A binder at this site faced a problem of mixed chemistry. The target, an antibiotic biosynthesis monooxygenase from a Rhodospirillaceae bacterium, presented a helix, a strand and neighboring loops, where nonpolar side chains lay among lysines and arginines. Covering nonpolar surface releases ordered water, but covering a charge is costly unless a partner replaces that water. Nothing here was measured: the structures and all effects on binding were computed.

Target sequence: MQAAIATLTAKEGAVDDLLAVGQEMAAAVNANEPGCLSYEVFKGEEANTIVFVERYENEAATEAHRNSDHFKTIGARMGPFMAARPAVLRLSDE

Starting nanobody: QVQLQESGGGSVQAGGSLRLSCVASGSNFDLVSSDWYRQAPGKQRELVAGIFQDIMTVYGDFVKGRFTISRDNAKNTVYLQMDSLKPEDTAVYYCAAPTTDSKSPGDIYWGHGTQVTVSS

Modelled complex:
């Protein structure tokens, strides 16, 4: 099992717009990625942040997420709302 | 063991263009996620542009529409195309990236910088 915790920092005033795109990503992942065990987005405790909590069956499922059309297209739409590129913590039970 | 080397800096007149390059060397390093920062004399280092996993790009508020970050996977090189340059863009420009074995955002490698000077 693999996991990721991705923290995204929005530009001032843009956190709700960023969250809306993030929710669209979560919907697409949950609908189209059978190897994804969970994919959830939250507002973070720090101002202007959202956090993705992601769990995958294995490395192949993690790579399927990164190569998916919806990750690429929806991910690109987040950039205009962000103050910095995502900070990602990668986790494994192996 | 990992080095980032910037190039392409120089002097141009306002309204001109420059293209910066950053090349990574080392076995545990790639530029799928990387940034350009700049620092003018007497100012703090600030984000110019970032790219995440070759899909998401971010830009500092001052950049909008004038600069473009991109990457060439085959050459492990990240670029910053700078158009419509202004005198206030004068700074040392730095490439920054995590290693492939980075455990957190705090594990970032920095290049030595390349000078950009824009005259009015």
């Amino acid at each position: 099992m693999q996991a990721a915790i991705a923290t995204l920092t929005a530009k001032e005033g843009a956190v709700d717009d960023l969250l809306a795109v993030g929710q669209e990503m979560a919907a697409a992942v949950n609908a189209n990625e059978p190897g994804c065990l969970s994919y959830e987005v939250f507002k973070g405790e720090e101002a202007n942040t959202i956090v993705f909590v992601e769990r995958y069956e294995n490395e192949a499922a993690t790579e399927a997420h990164r190569n998916s059309d919806h990750f690429k297209t929806i991910g690109a739409r987040m950039g205009p709302f962000m103050a910095a590129r995502p900070a990602v913590l990668r986790l494994s039970d192996e | 063991q990992v080095q980032l080397q910037e190039s392409g800096g120089g002097s141009v007149q306002a309204g001109g263009s420059l293209r910066l390059s950053c090349v990574a060397s080392g076995s545990n390093f790639d530029l799928v996620s990387s940034d350009w920062y700049r620092q003018a004399p007497g100012k703090q280092r600030e984000l110019v542009a970032g790219i995440f996993q070759d899909i998401m790009t971010v830009y500092g508020d001052f950049v909008k529409g004038r600069f473009t970050i991109s990457r060439d996977n085959a050459k492990n090189t990240v670029y910053l195309q700078m158009d419509s340059l202004k005198p206030e863009d004068t700074a040392v420009y730095y490439c920054a990236a995590p290693t492939t074995d980075s455990k957190s955002p705090g594990d970032i490698y920095w290049g030595h910088g390349t000078q950009v000077t824009v005259s009015s």

Numbering runs sequentially along each chain, without an antibody scheme. In the starting model, the binder's CDR2 lay across the target's helix and the loop after it. Binder D35 formed a salt bridge with target R85, and framework residue D61 formed one with target K11. Every edit was made in the binder, and each mutant was built on and compared with the incumbent, the best design so far.

## Mutant 1: D54G

D54G was predicted to weaken binding. Neither the aspartate nor the glycine at this CDR2 position kept a lasting contact with the target, but the backbone hydrogen bond from binder Y59 to target K11 disappeared. Glycine allows more backbone conformations, so it may have loosened the loop.

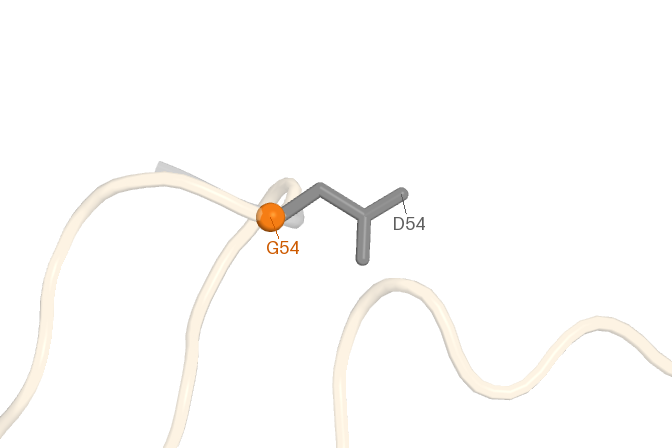
D54G is shown with no target residue close enough to draw; close-ups color the old side chain gray, the new one orange and target residues blue. The close-ups each come from a single predicted structure, whose polar contacts are dashed; a bond that most other predictions lack is treated as absent in the text.

## Mutant 2: Y59R

With Y59R, the nanobody was expected to be a weaker binder. The CDR2 tyrosine had hydrogen-bonded through its backbone to target K11, whereas the arginine only grazed target K11 and M82. A backbone bond needs no particular side chain, so the effect was probably indirect, perhaps from placing a positive charge near a lysine.

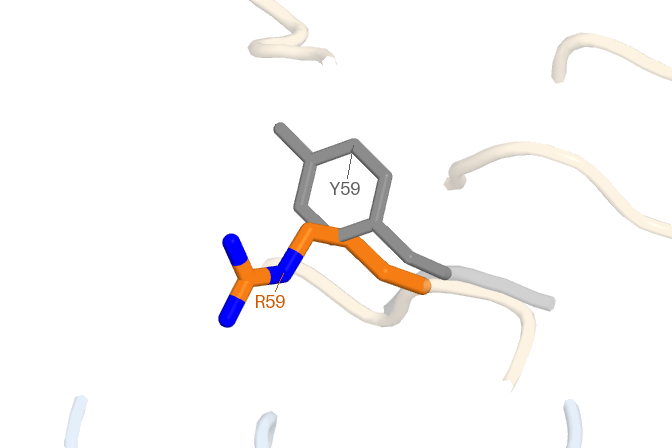
The Y59R edit is shown, with no target residue near enough to appear.

## Mutant 3: D35G

D35G was predicted to diminish binding greatly. The CDR1 aspartate had formed a salt bridge with target R85, and with glycine the model could not place the binder reliably. The likely cause was that the arginine's guanidinium group had lost its negative partner.

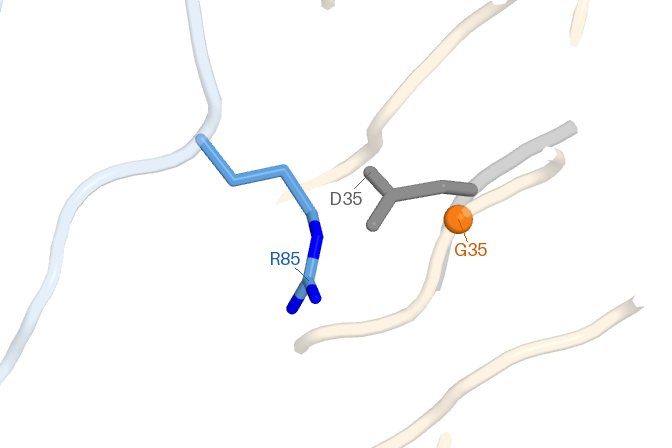
D35G is shown with target R85.

## Mutant 4: I55V/M56I

The CDR2 pair I55V/M56I was computed to be favorable and became the incumbent. Binder V55 kept the isoleucine's contacts with target F71 and K72 and added G75. Binder I56 still rested against target G75 and M82, but gave up the methionine's reach to M78 and P86.

A helical glycine leaves a shallow patch that compact, branched side chains may cover well, and isoleucine has less flexibility to lose on binding than methionine. Neither edit was tried alone, so the credit could not be divided.

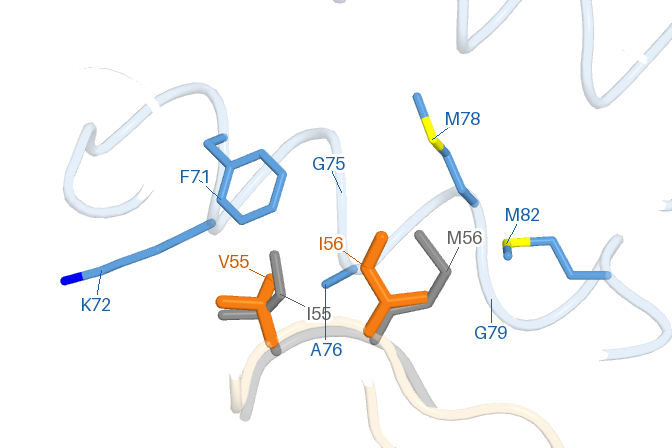
I55V and M56I are shown with target residues including F71, K72, G75, M78 and M82.

## Mutant 5: I51Y/I56R

The mutant carrying I51Y/I56R was predicted to bind far worse. In CDR2, I51 had only brushed target R85, while I56 had covered G75 and M82; afterward, no dependable arrangement of the complex emerged. Arginine may have forced a charge onto a nonpolar patch, or tyrosine may have crowded the base of the loop.

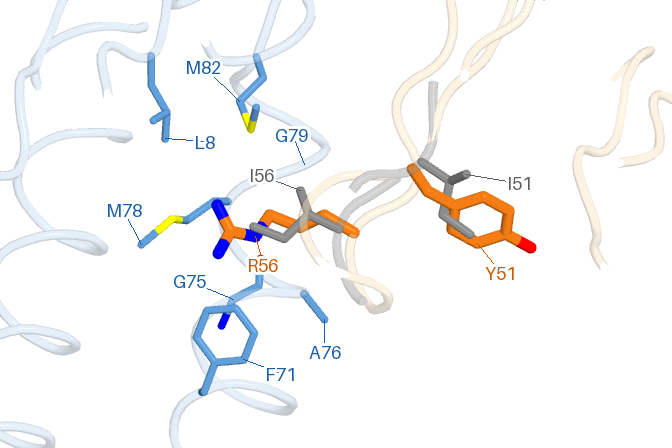
I51Y and I56R are shown with target residues including F71, G75, M78 and M82.

## Mutant 6: V58Y

V58Y was predicted to strengthen binding, and it joined I55V/M56I in the incumbent. The valine in CDR2 had touched target M82 and A84, and the tyrosine extended that footprint to G79 and R85. Its broad ring plausibly suited a surface of small residues and exposed backbone. The gain came even though binder L47 lost contact with target A84, and binder F52 with target R85.

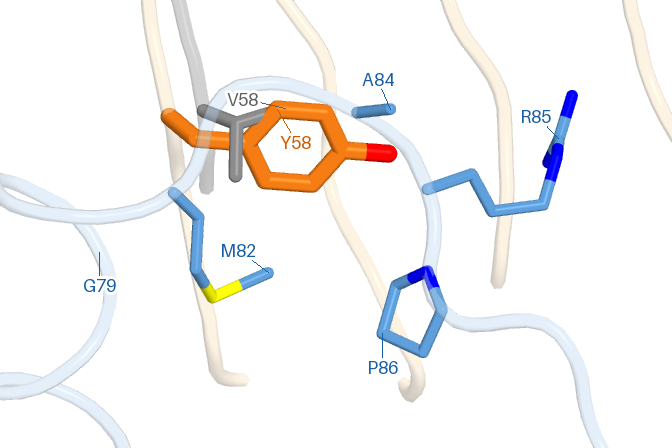
V58Y is shown with target G79, M82, A84, R85 and P86.

## Mutant 7: S102I

S102I left predicted binding about the same and was not kept. Neither serine nor isoleucine at this CDR3 position engaged the target consistently, so the added hydrocarbon apparently had nothing to cover.

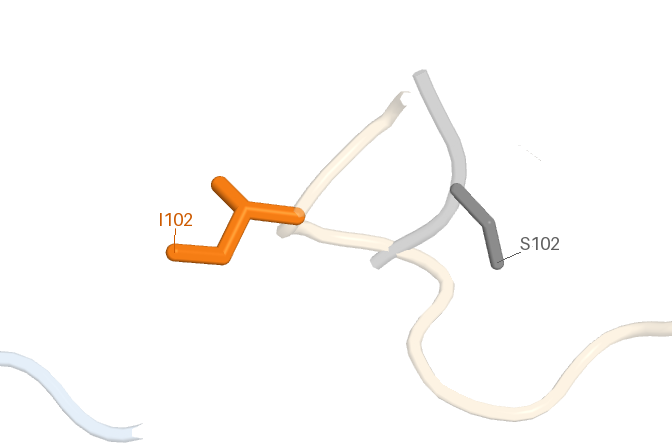
S102I is shown with the old binder laid onto the new pose and no target residue within drawing range.

## Mutant 8: Q53D/P98N

Together, Q53D/P98N made little difference to predicted binding, and the incumbent stayed. In CDR2, the aspartate kept the glutamine's contact with target F71 and added a salt bridge to R66. In CDR3, asparagine skimmed target R85 much as proline had. A hydrogen bond also appeared between the backbones of binder K103 and target R90.

New polar bonds may only repay the cost of shedding water, although opposing effects of the two edits could not be excluded.

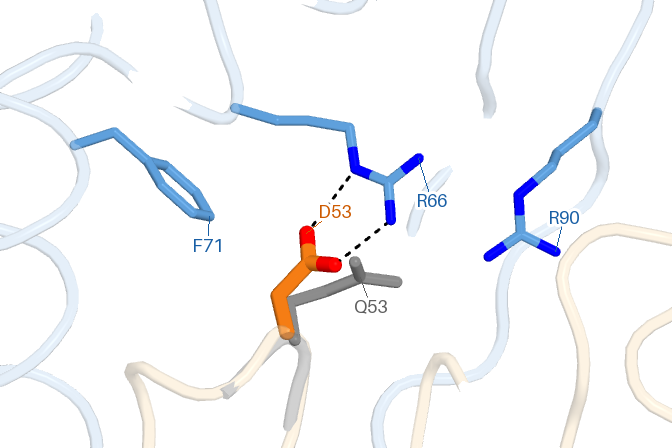
Q53D is shown with target R66, F71 and R90.

## Mutant 9: Q53A

Q53A was computed to be roughly neutral and was set aside. Alanine lay against target F71 just as glutamine had, suggesting that this contact needed only the part of the side chain nearest the backbone.

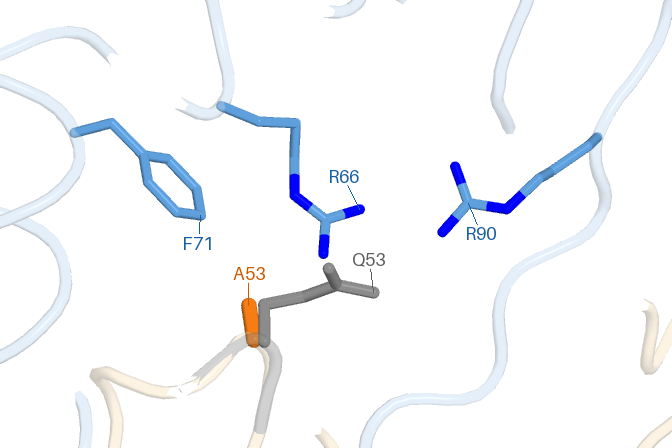
Q53A is shown with target R66, F71 and R90.

## Mutant 10: N28I

N28I was predicted to boost binding and was carried forward in the incumbent. This CDR1 position made no persistent contact with the target before or after, but the backbone of binder K103 gained a hydrogen bond to that of target R90. The edit may have shifted how the loops settled. That bond had also appeared in mutant 8 without a net benefit, so the contacts did not fully explain the result.

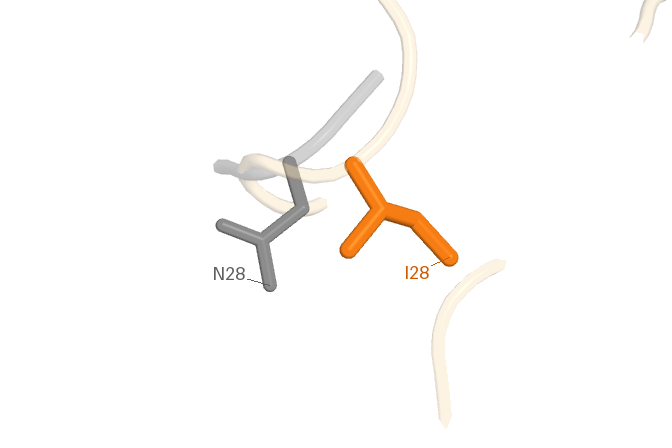
N28I is shown, with no target residue close enough to include.

## Mutant 11: Q53S

Binding was predicted to be worse with Q53S. Serine still touched target F71, but CDR3 lost both the backbone bond from K103 to target R90 and the contact of P105 with target V88. Alanine and aspartate had been tolerated before N28I, so small size alone was a poor explanation. The newer CDR3 arrangement may have been more sensitive to this position.

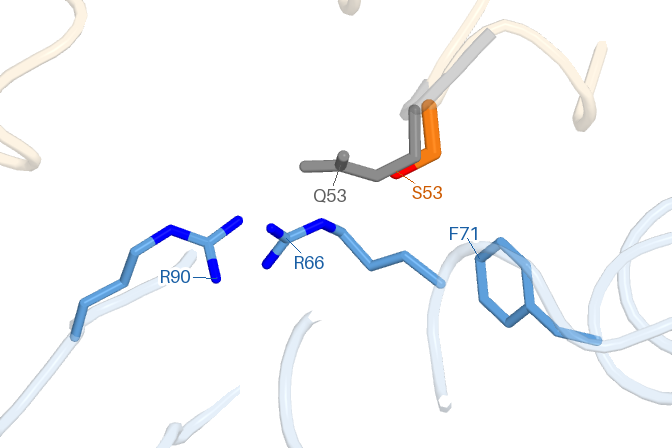
Q53S is shown with target R66, F71 and R90.

## Mutant 12: D35Y

D35Y was expected to yield a much weaker binder. The aspartate had both nestled against target R85 and paired with its charge, while the tyrosine mutant could not be docked with confidence. An aromatic ring can stack on arginine, but here it apparently could not stand in for a carboxylate.

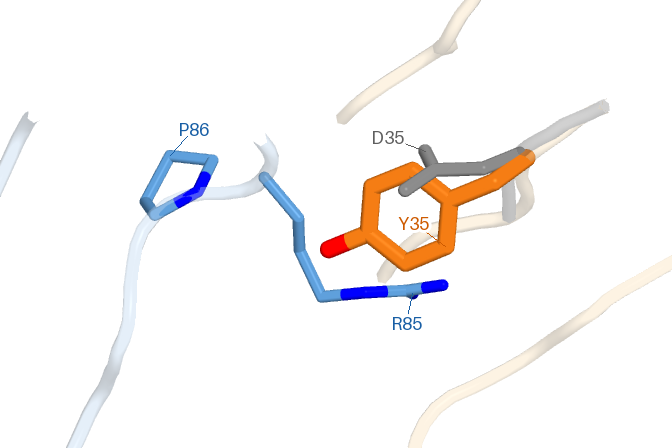
The D35Y variant is laid onto the earlier design's pose, with target R85 and P86.

## Mutant 13: S33G/Y59R

S33G/Y59R was computed to be strongly unfavorable. Glycine lost the faint contact that CDR1's S33 had made with target R85, while R59 this time retained the backbone bond to target K11. Binder I51 and Y58 gained hydrogen bonds to target R85, and P98 moved against it. However, binder K103 lost its bond to target R90, and P105 left target A87 and V88.

Gains around R85 seemingly did not make up for releasing the strand. Y59R had been unfavorable alone in an earlier background, but the share due to S33G remained unknown.

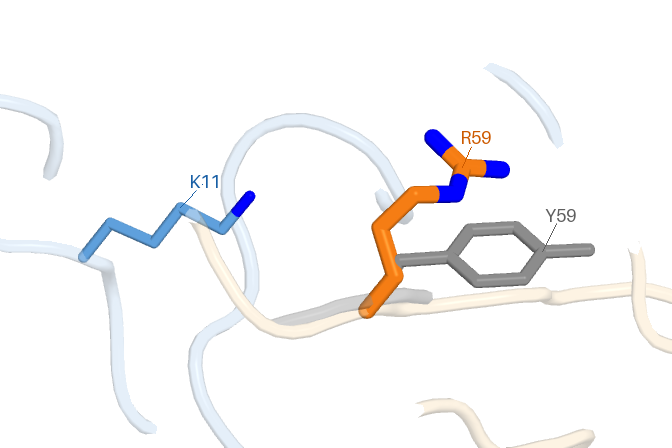
Y59R is shown with target K11.

## Mutant 14: D35W/I108W

D35W/I108W was predicted to weaken binding severely. Binder D35 and CDR3 residue I108 had both lain against target R85, with D35 supplying the salt bridge, and the double tryptophan mutant gave no trustworthy complex. Losing the carboxylate could have sufficed, as the glycine and tyrosine mutants suggested, so the effect of I108W stayed unresolved.

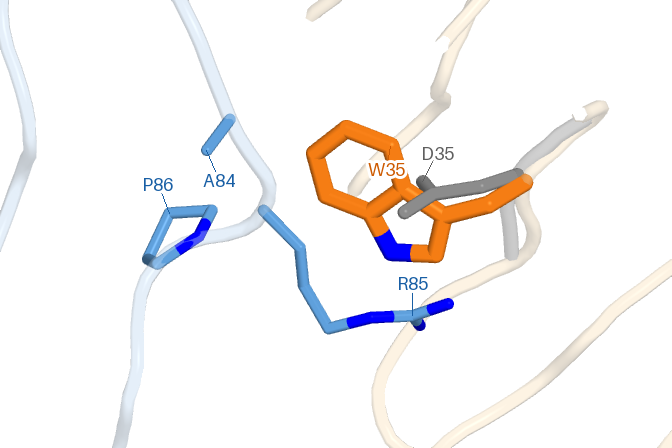
The D35W variant is laid onto the earlier design's pose, with target A84, R85 and P86.

## Mutant 15: S102I

Made again, now with N28I present, S102I was predicted to diminish binding. The serine had lightly touched target R90, and isoleucine pressed against it more fully. Binder P98 gained contact with target R85, but Y58 lost target P86 and K103 lost its backbone bond to target R90. Bulk that had been harmless away from the target may now have displaced CDR3 from the strand.

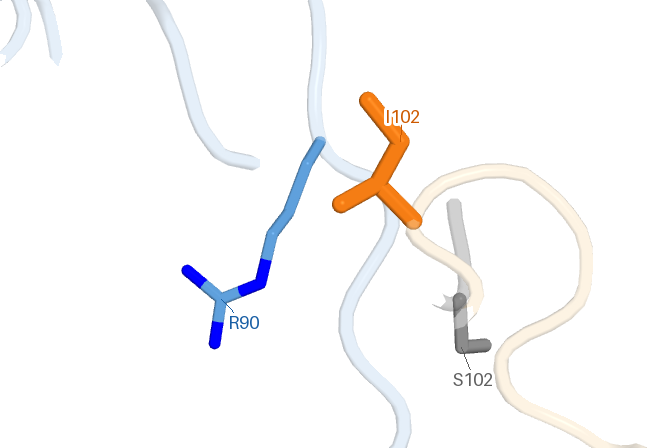
S102I is shown with target R90.

## Mutant 16: T57I/I108V

With T57I/I108V, predicted binding was essentially unchanged, so neither edit was retained. In CDR2, threonine had grazed target G79, and isoleucine grazed G79 and P80. In CDR3, the shorter valine made slighter contact with target R85 than I108 had. Binder V55, I56 and P98 picked up contacts with target G75, M78 and R85, respectively, so small gains and losses may have canceled.

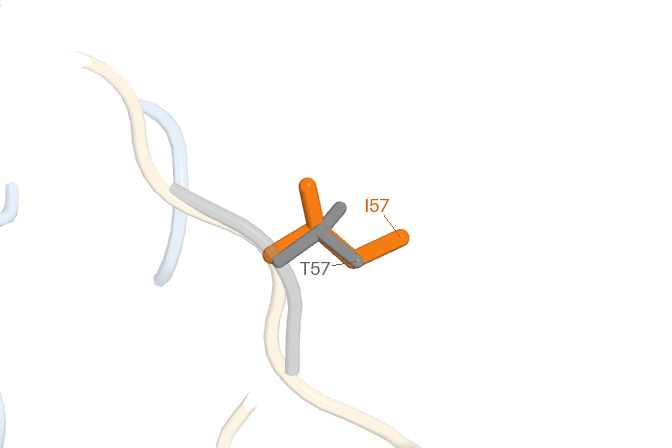
T57I is shown without target residues, none being near enough to draw.

## Mutant 17: D101Y

D101Y had no clear effect on predicted binding and was not adopted. Neither side chain at this CDR3 position held on to the target, although binder I56 gained contact with target M78. The position probably faced solvent, where a ring had little to offer.

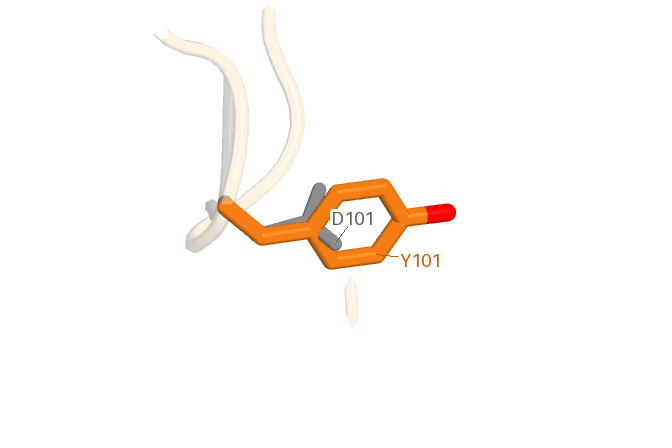
D101Y is shown, with no target residue close enough to draw.

## What the target wanted

The best design was mutant 10, carrying N28I/I55V/M56I/V58Y. It was predicted to bind far better than the starting nanobody, with a confidently modeled interface.

Final sequence: QVQLQESGGGSVQAGGSLRLSCVASGSIFDLVSSDWYRQAPGKQRELVAGIFQDVITYYGDFVKGRFTISRDNAKNTVYLQMDSLKPEDTAVYYCAAPTTDSKSPGDIYWGHGTQVTVSS

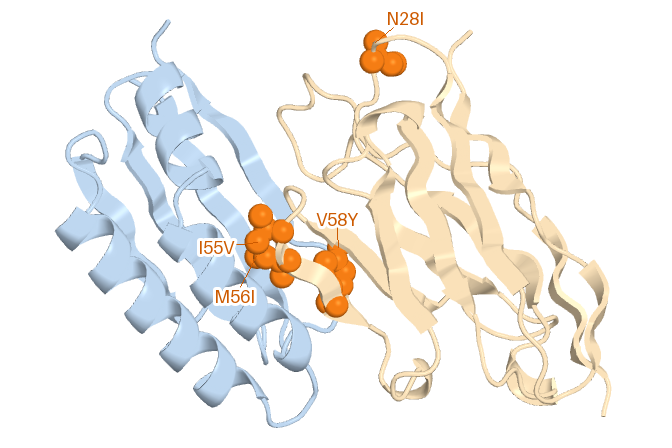
The whole final complex is shown with the target pale blue, the binder pale orange and side chains that differ from the start as orange spheres.

Above all, the predictions favored aspartate at binder position 35, paired with target R85 and accompanied by binder I108. Along the target's helix and adjoining loop, they favored compact nonpolar side chains at binder positions 55 and 56, judged as a pair, covering target F71, K72, G75 and M82. At binder position 58 they preferred tyrosine, spanning target G79, M82 and A84 through P86.

The preferred design also held target K11 through binder Y59 and D61, and target F71 through binder Q53. It met the target's strand with binder F52 and P105 and the backbone of K103. Of these positions, only 53 and 59 were varied. Isoleucine at binder position 28 was favored for reasons that appeared indirect.

The predictions argued against replacing binder D35, against glycine at 54 or arginine at 59, and against the I51Y/I56R pair. Once CDR3 lay along the strand, they also disfavored serine at 53 and isoleucine at 102, both of which coincided with losing the backbone bond to target R90. Extra contacts at the margins brought no predicted gain in themselves.